# Mutations in an antibody Fv modelled against ribosomal protein L14e

The target was the archaeal 50S ribosomal protein L14e.

Target sequence: MLVEPGRVCIKKFGRDAGSMAVITSVGKDGYVNIVTSKRQKERKCNTKHLEFINETVDPKNKDQVNKILGISAQAPKHK

Starting Fv, numbered sequentially along each chain: VH: EVKLVESGGGLVKPGGSLKLSCTASGITFRFQLMSWVRQIPEKRLEWVASIQVNGNTKYPDSVKGRFTISRDNVRNILYLQMSSLRSEDTALYYCARGYFFSYWGQGTLVTVSS VL: DIVMTQAAFSNPVTLGTSASISCRSTKSVEDDDGYQDLYWYLQKPGQSPQLLIYQGSTRASGVPDRFSSSGSGTDFTLRISRVEAEDVGVYYCAQGFYPPVTFGGGTKLEIK

Computed backbone of the complex, before any changes:
């Protein structure tokens, strides 16, 4: 199943073109909601504007989503 | 643990060329926008190149046409090819992850001097 | 290009008290979502910069809540409550809304 919550994608068009995206929910008529590495607010997106990656995350797990999107801003821990 | 390690810096004459590398681990490198940011010693930070997940590149006017950012997603290496170097390119060059520059390496020093 | 302006030095502070660092941009950095596309970094002596705050006011993971950022549009303030010795360094603001990404000149936090 390619279109599902947690699906990792690349945005092909628009302001966020070239960023990673994660599907947060599936809508009607070929539309989904996504968050991207550039724009974190959930937005409606046509699935034809997404390049699908064979990788999924738990869409409710902020740490997993932020890690994939490159938003986790971890300084190295000192040992 | 995220690690970004830059290398390839050194002394070069004006007009010369140099290729920098940044080896990444602890991230899913192929999913990251990656950037080079430079710092003139004891002075300001300046963004100099970015490469998106889809391979698109961006540069400020100060380096456009002289610098080329590229990536090897198999070996997890980010590159900066610099040519036509000038004295004002002298700086510590960092690689940085993501749109927010969420992690920075330690930098590699480039000195352009006669 | 958007110019980000910071004073080069903060007023010296006593450990355990509060410090404030100002940043001003030449144009509003508010994005379409209402987020301020403004960032704060700390560069401790001898270290590379580290992200403290992104998208105006969101603390990066692992950053203590005594760091906070406020402001909108063109004027922003980083506040550090209960300043500790480890907070010494140079604080940079940056904007990412208008290409190219630009940084302020940095503000050095001084302890009395």
């Amino acid at each position: 199943m390619l279109v599902e919550p947690g699906r990792v994608c690349i945005k092909k068009f628009g302001r966020d073109a070239g960023s990673m995206a994660v599907i947060t929910s599936v809508g009607k008529d070929g539309y989904v909601n996504i968050v991207t590495s550039k724009r974190q607010k959930e937005r409606k997106c046509n699935t034809k504007h997404l390049e699908f990656i064979n990788e999924t995350v738990d869409p409710k797990n902020k740490d997993q989503v932020n890690k994939i999107l490159g938003i986790s801003a971890q300084a190295p821990k000192h040992k | 643990e995220v690690k970004l390690v830059e290398s390839g810096g050194g002394l070069v004459k004006p007009g010369g060329s140099l290729k920098l590398s940044c080896t990444a681990s602890g991230i899913t490198f192929r999913f990251q926008l990656m950037s080079w940011v430079r710092q003139i010693p004891e002075k300001r930070l300046e963004w100099v190149a970015s490469i998106q997940v889809n391979g698109n590149t961006k540069y400020p006017d100060s380096v456009k046409g002289r610098f080329t950012i590229s990536r090897d997603n198999v070996r997890n290496i980010l590159y900066l090819q610099m040519s036509s170097l000038r004295s004002e390119d002298t700086a510590l060059y960092y690689c940085a992850r993501g749109y927010f520059f969420s992690y920075w390496g330690q930098g590699t020093l480039v000195t352009v001097s006669s | 290009d958007i110019v980000m302006t910071q004073a080069a030095f903060s007023n010296p502070v006593t450990l355990g008290t509060s410090a404030s660092i100002s940043c001003r941009s030449t144009k509003s950095v508010e994005d379409d979502d209402g987020y301020q596309d403004l960032y704060w970094y700390l560069q401790k002596p001898g270290q590379s910069p580290q992200l403290l705050i992104y998208q105006g006011s969101t603390r990066a993971s692992g950053v203590p809540d005594r760091f906070s950022s406020s402001g909108s549009g063109t004027d922003f303030t980083l506040r550090i409550s209960r300043v500790e010795a480890e907070d010494v360094g140079v604080y940079y603001c940056a904007q990412g809304f208008y290409p190219p990404v630009t940084f302020g000149g940095g503000t050095k936090l001084e302890i009395k």

All structures and binding outcomes here were predicted by computation, and none was measured.

## Design 1

This design had valine in place of heavy Phe100, glutamate in place of light Asp33 and arginine in place of light Phe97. The originals had, respectively, rested on target Gln40 and Ile71, paired with target Arg43 beside Lys41, and grazed target Arg15. Predicted binding was far weaker than that of the starting design. No reliable pose emerged, so the cause could not be located.

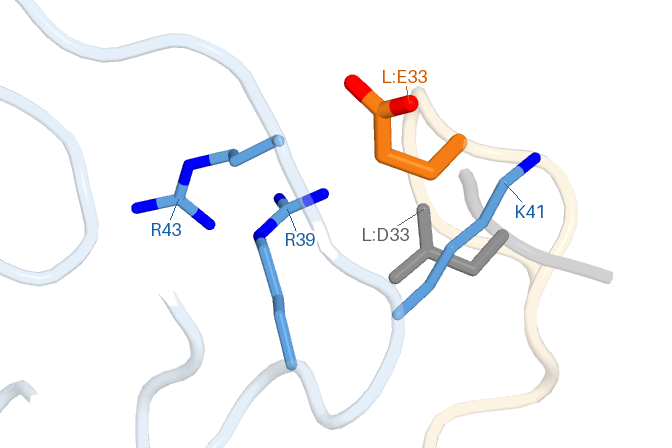
Glutamate (orange) in place of light Asp33 (gray), with target Arg39, Lys41 and Arg43 (blue). Only one of the repeated predictions is pictured each time, with dashes for its possible hydrogen bonds; only those that persist from model to model count as bonds in the text.

## Design 2

The heavy chain received asparagine in place of Gln32, glutamate in place of Gln52 and alanine in place of Val53. Heavy Gln32 had skimmed target Lys67, Ile68 and Gly70, Gln52 had hydrogen-bonded to the target Ala17 backbone, and Val53 had packed against target Ile10 and Met20. The model suggested looser binding than at the start. The hydrogen bond and packing disappeared, as did a salt bridge from heavy Arg30 to target Glu55. Alanine was perhaps too short for the hydrophobic patch.

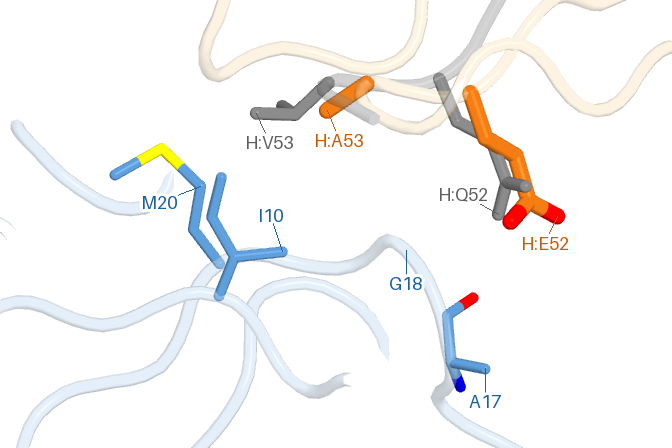
Alanine in place of heavy Val53 and glutamate in place of heavy Gln52, with target Ile10, Ala17, Gly18 and Met20.

## Design 3

Lysine was placed in CDR-H1 in place of heavy Arg30, the partner of target Glu55. Between this variant and the starting design, neither was the better predicted binder. Lysine made no lasting contact, suggesting that the salt bridge contributed little.

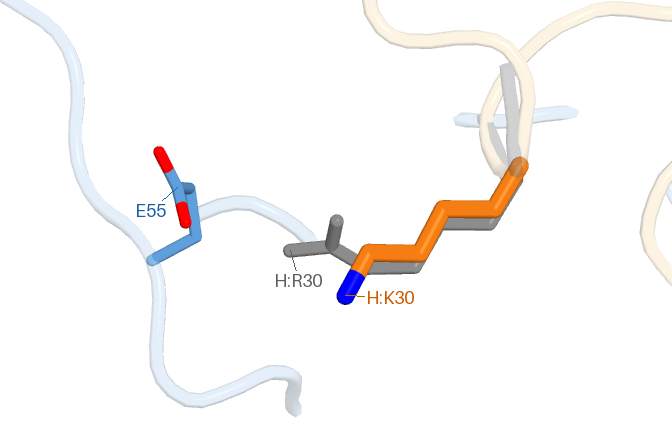
Lysine in place of heavy Arg30, with target Glu55.

## Design 4

The heavy chain carried asparagine in place of Gln32, lysine in place of Leu33 and aspartate in place of Ser102. Heavy Gln32 and Ser102 had only brushed the target, the latter along Gly70 to Gln74, and Leu33 had no stable contact. The variant looked like a better binder in the model and became the best design so far. Heavy Asp102 hydrogen-bonded to the target Ser72 backbone, Asn32 and Lys33 made little or no contact, and Tyr103 left target Gln74. A carboxylate anchoring this exposed loop could explain the gain, although it was not tested alone.

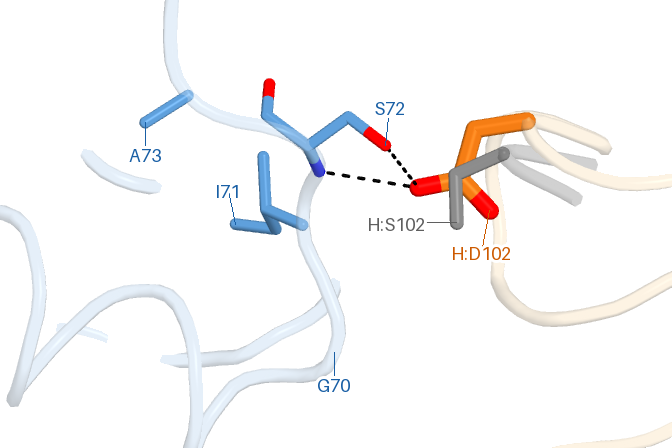
Aspartate in place of heavy Ser102, with target Gly70, Ile71, Ser72 and Ala73.

## Design 5

Design 4 was given leucine in place of heavy Phe31, phenylalanine in place of heavy Tyr99 and glutamate in place of light Tyr54. The first had covered target Met20, Ile53, Glu55 and Ile68, the second target Ser19, Ser37 and Lys38, and the third, a framework residue, had grazed target Ile71 and Ser72. All told, the variant was predicted to bind far more weakly. It could not be placed with confidence, leaving the three effects unresolved.

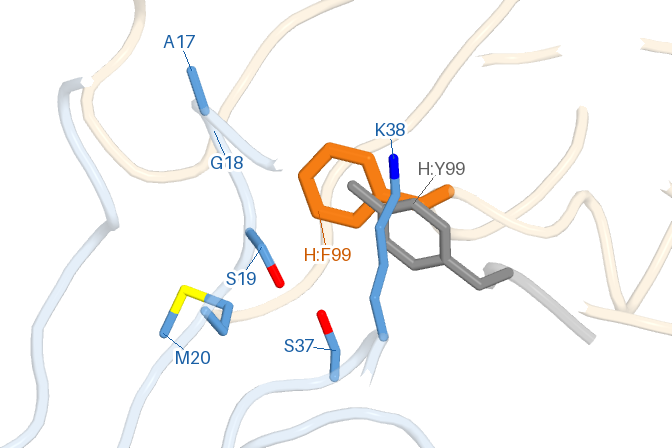
Phenylalanine in place of heavy Tyr99, with target Ala17 to Met20, Ser37 and Lys38.

## Design 6

The mutations were glycine in place of heavy Arg97, leucine in place of heavy Phe100 and isoleucine in place of light Ser61. Heavy Arg97 had lain against target Gly70, and Phe100 against target Gln40 and Ile71. Light Ser61 had touched target Ser72 and hydrogen-bonded to the Ala73 backbone. Computed binding was far weaker than that of design 4. The pose was uncertain, possibly because CDR-H3 had given up two large contacting side chains.

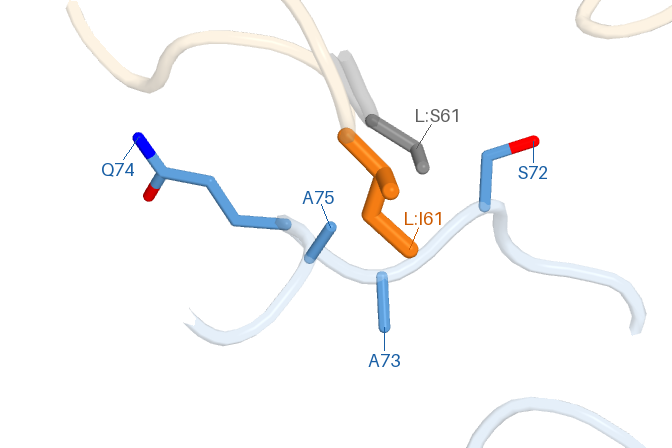
Isoleucine in place of light Ser61, overlaid on the earlier pose, with target Ser72 to Ala75.

## Design 7

This design had serine in place of heavy Phe100, lysine in place of light Ser61 and tryptophan in place of light Phe97. The first two had contacted the target as above, while light Phe97 had no persistent contact. Modelling suggested much looser binding than for design 4. Again no dependable pose was found. Valine, leucine and serine at heavy 100 had all accompanied this result, implicating the lost ring without isolating it.

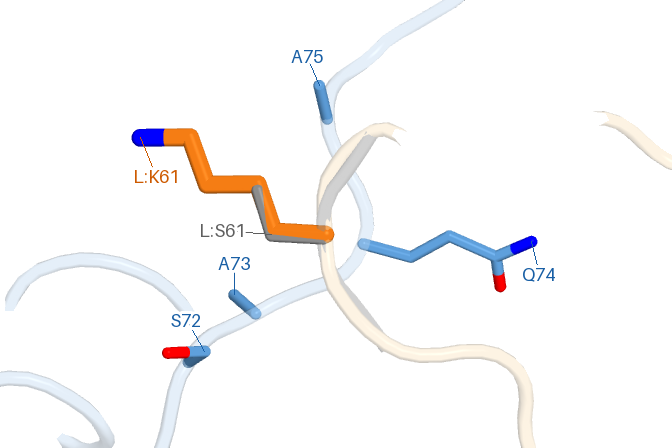
Lysine in place of light Ser61, overlaid on the earlier pose, with target Ser72 to Ala75.

## Design 8

Histidine was introduced in place of heavy Gln52, glutamate in place of light Asp32 and tyrosine in place of light Ser61. These had bonded, respectively, to the target's Ala17 backbone, Arg15 side chain and Ala73 backbone. Of design 4 and the variant, the better predicted binder was the variant, which was carried forward. Heavy His52 settled against target Gly18, and light Tyr61 grazed target Ser72 and Gln74. Light Glu32 formed salt bridges with target Arg15, Arg39 and Arg43, so its longer reach into this basic cluster may have helped.

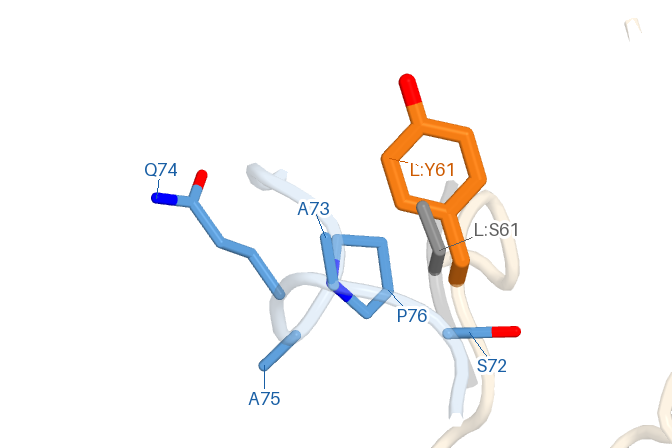
Tyrosine in place of light Ser61, with target Ser72 to Pro76.

## Design 9

The sole mutation was isoleucine in place of heavy Thr28, which had scarcely reached target Lys67. In the model it looked like a better binder than design 8, and it became the best design so far. Heavy Ile28 packed against this helical lysine, probably burying part of its hydrocarbon stem.

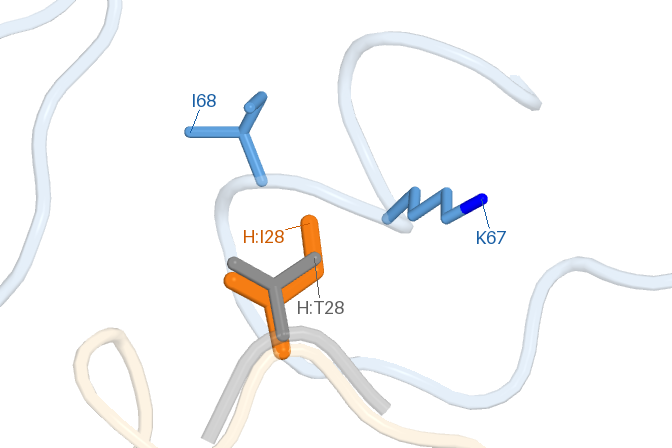
Isoleucine in place of heavy Thr28, with target Lys67 and Ile68.

## Design 10

Design 9 received alanine in place of heavy Val53, aspartate in place of light Glu32 and serine in place of light Tyr61. The valine had contacted target Ile10, Gly18 and Met20, the glutamate target Arg15 and Arg39, and the tyrosine target Gln74 and Ala75. Overall, the variant was expected to bind more weakly. Heavy Ala53 kept only target Met20, light Asp32 kept only target Arg15, and light Ser61 made glancing contacts. Each shorter side chain may have contributed.

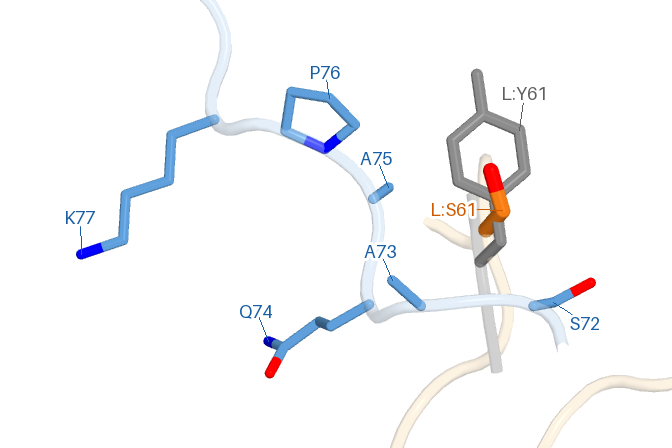
Serine in place of light Tyr61, with target Ser72 to Lys77.

## Design 11

Asparagine stood in place of heavy Tyr99, which had lain across target Ser19, Ser37 and Lys38. Predicted binding was weaker than that of design 9. Heavy Asn99 hydrogen-bonded to the target Ser37 backbone and still met Lys38, but lost Ser19. Neither that bond nor new packing by heavy Phe31 and light Tyr61 appeared to compensate for tyrosine's broad coverage.

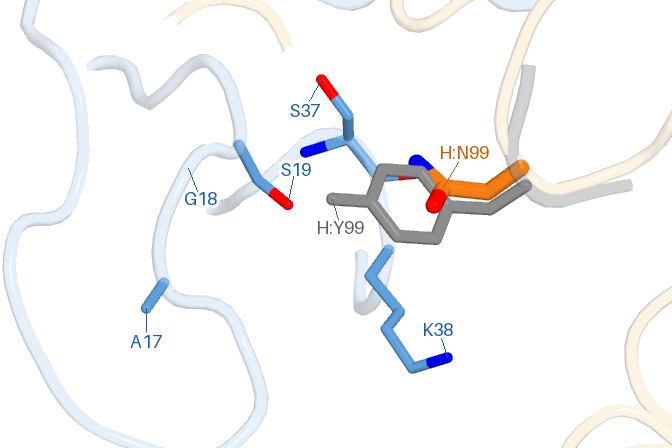
Asparagine in place of heavy Tyr99, with target Ala17, Gly18, Ser19, Ser37 and Lys38.

## Design 12

This design had lysine in place of heavy His52, methionine in place of light Asp31 and phenylalanine in place of light Tyr61. Their predecessors had, respectively, touched target Gly18, paired with target Arg39, and covered target Gln74 and Ala75. The model suggested essentially unchanged binding, and design 9 was retained. Heavy Lys52 hydrogen-bonded to the target Ala17 backbone, light Met31 lay along target Arg39, and light Phe61 shifted to target Ser72 and Ala73. The new contacts may have offset those lost.

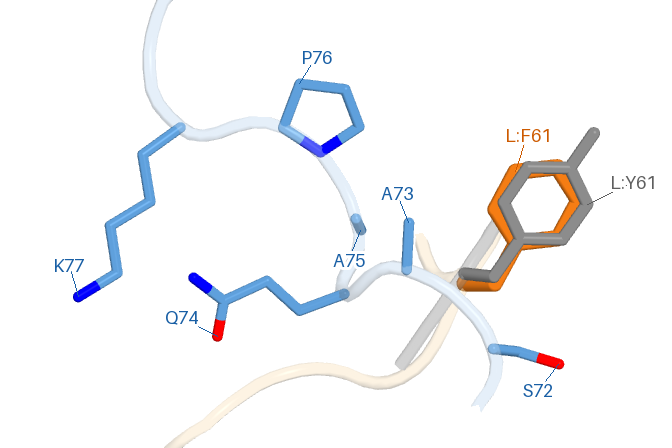
Phenylalanine in place of light Tyr61, with target Ser72 to Lys77.

## Design 13

Phenylalanine was used in place of heavy Arg97, glutamate in place of light Asp31 and tyrosine in place of light Gln55. The arginine had met target Gly70, the aspartate target Arg39, and the glutamine had hydrogen-bonded to target Gln40 and the Lys38 backbone. Of the two, design 9 was by far the better predicted binder. Heavy Phe97 kept its contact, light Glu31 added target Arg15, and light Tyr55 packed on target Lys38 and Arg39 but lost Gln40. Heavy Phe100 also left target Ile71, and light Glu32 left target Arg15. These shifts did not clearly explain so large a drop.

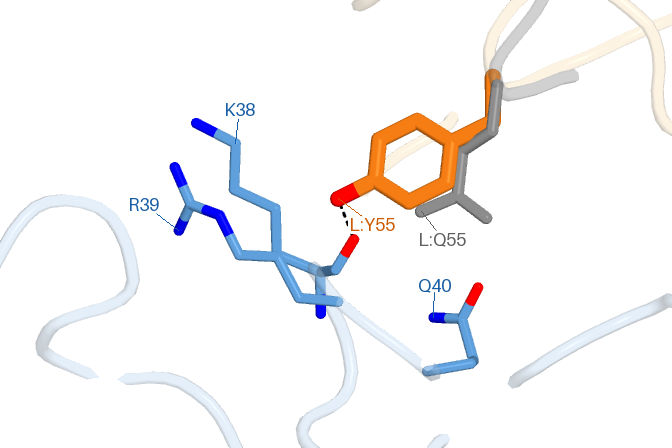
Tyrosine in place of light Gln55, with target Lys38, Arg39 and Gln40.

## Design 14

CDR-L3 carried leucine in place of light Phe97, which had rested against target Arg15. The modelled variant looked neither better nor worse than design 9, which was kept. Leucine made no sustained contact, so the ring's contribution was probably minor.

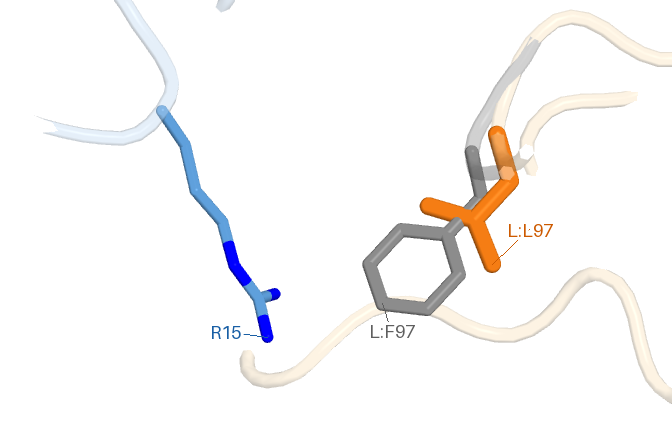
Leucine in place of light Phe97, with target Arg15.

## Design 15

The mutations were threonine in place of heavy Phe31, isoleucine in place of light Asp31 and threonine in place of light Glu32. The ring had covered target Met20 and Ile68, both acids had paired with target Arg39, and the glutamate also with Arg15. Taken together, the changes gave far weaker predicted binding than design 9. No trustworthy pose remained, plausibly because hydrophobic and charged anchors were removed together.

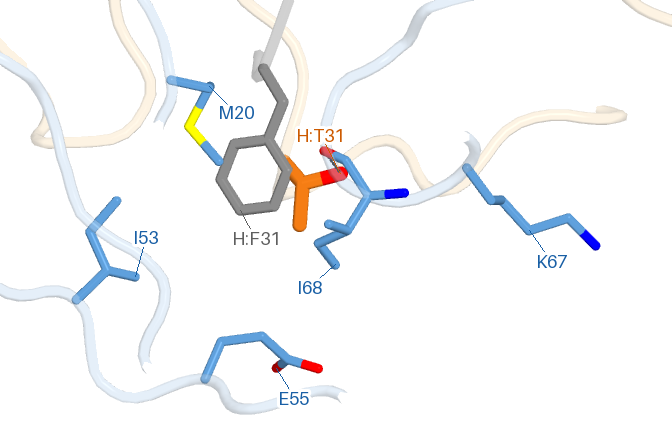
Threonine in place of heavy Phe31, with target Met20, Ile53, Glu55, Lys67 and Ile68.

## Design 16

This design had leucine in place of heavy Tyr103, methionine in place of light Glu32 and tryptophan in place of light Tyr35. The originals had contacted target Ser72, Arg15 and Arg39, and Lys41, respectively. Computed binding was weaker than that of design 9. Light Trp35 kept its contact, but heavy Leu103 lost touch and light Met32 merely brushed target Arg43. Heavy His52 and Val53 also lost contacts with target Gly18, and heavy Asp102 a hydrogen bond to target Ser72. The missing charge at light 32 was one likely contributor.

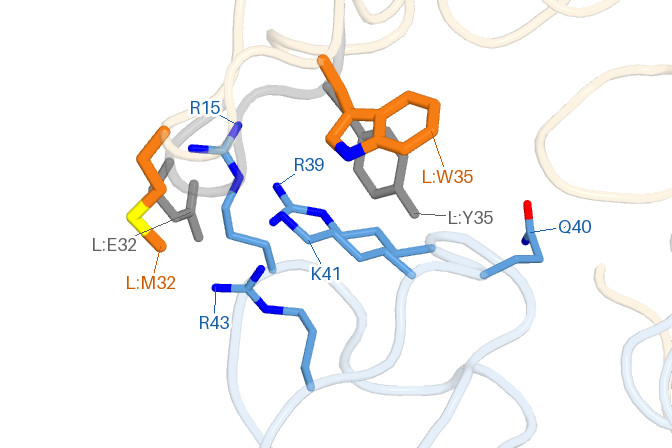
Methionine in place of light Glu32 and tryptophan in place of light Tyr35, with target Arg15, Arg39, Gln40, Lys41 and Arg43.

## Final design and the target's preferences

Design 9 was the best overall, with a confidently modelled interface and far stronger predicted binding than the start. It had acquired heavy Ile28, Asn32, Lys33, His52 and Asp102, and light Glu32 and Tyr61.

Final sequence: VH: EVKLVESGGGLVKPGGSLKLSCTASGIIFRFNKMSWVRQIPEKRLEWVASIHVNGNTKYPDSVKGRFTISRDNVRNILYLQMSSLRSEDTALYYCARGYFFDYWGQGTLVTVSS VL: DIVMTQAAFSNPVTLGTSASISCRSTKSVEDEDGYQDLYWYLQKPGQSPQLLIYQGSTRAYGVPDRFSSSGSGTDFTLRISRVEAEDVGVYYCAQGFYPPVTFGGGTKLEIK

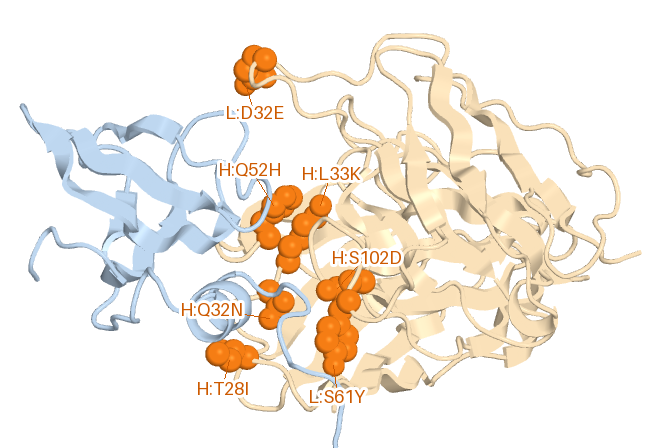
The final complex, with the target pale blue, the binder pale orange and side chains differing from the start as orange spheres.

The predictions favored acidic CDR-L1 residues facing target Arg15, Arg39 and Arg43, particularly glutamate at light 32. They also favored hydrophobic cover from heavy Ile28 on target Lys67, heavy Phe31 on target Met20 and Ile68, and heavy Val53 on target Ile10 and Met20. In CDR-H3, they favored Tyr99 across target Ser19, Ser37 and Lys38, Phe100 on target Gln40 and Ile71, and Asp102 hydrogen-bonding to target Ser72. Of these, only heavy 28 and 99 were tested singly.

Heavy 30 and 52 and light 31, 61 and 97 tolerated some substitutions. The predictions argued against shrinking heavy 31, 53, 99 or 100, neutralizing light 32, and, less clearly, replacing heavy Arg97 or light Gln55.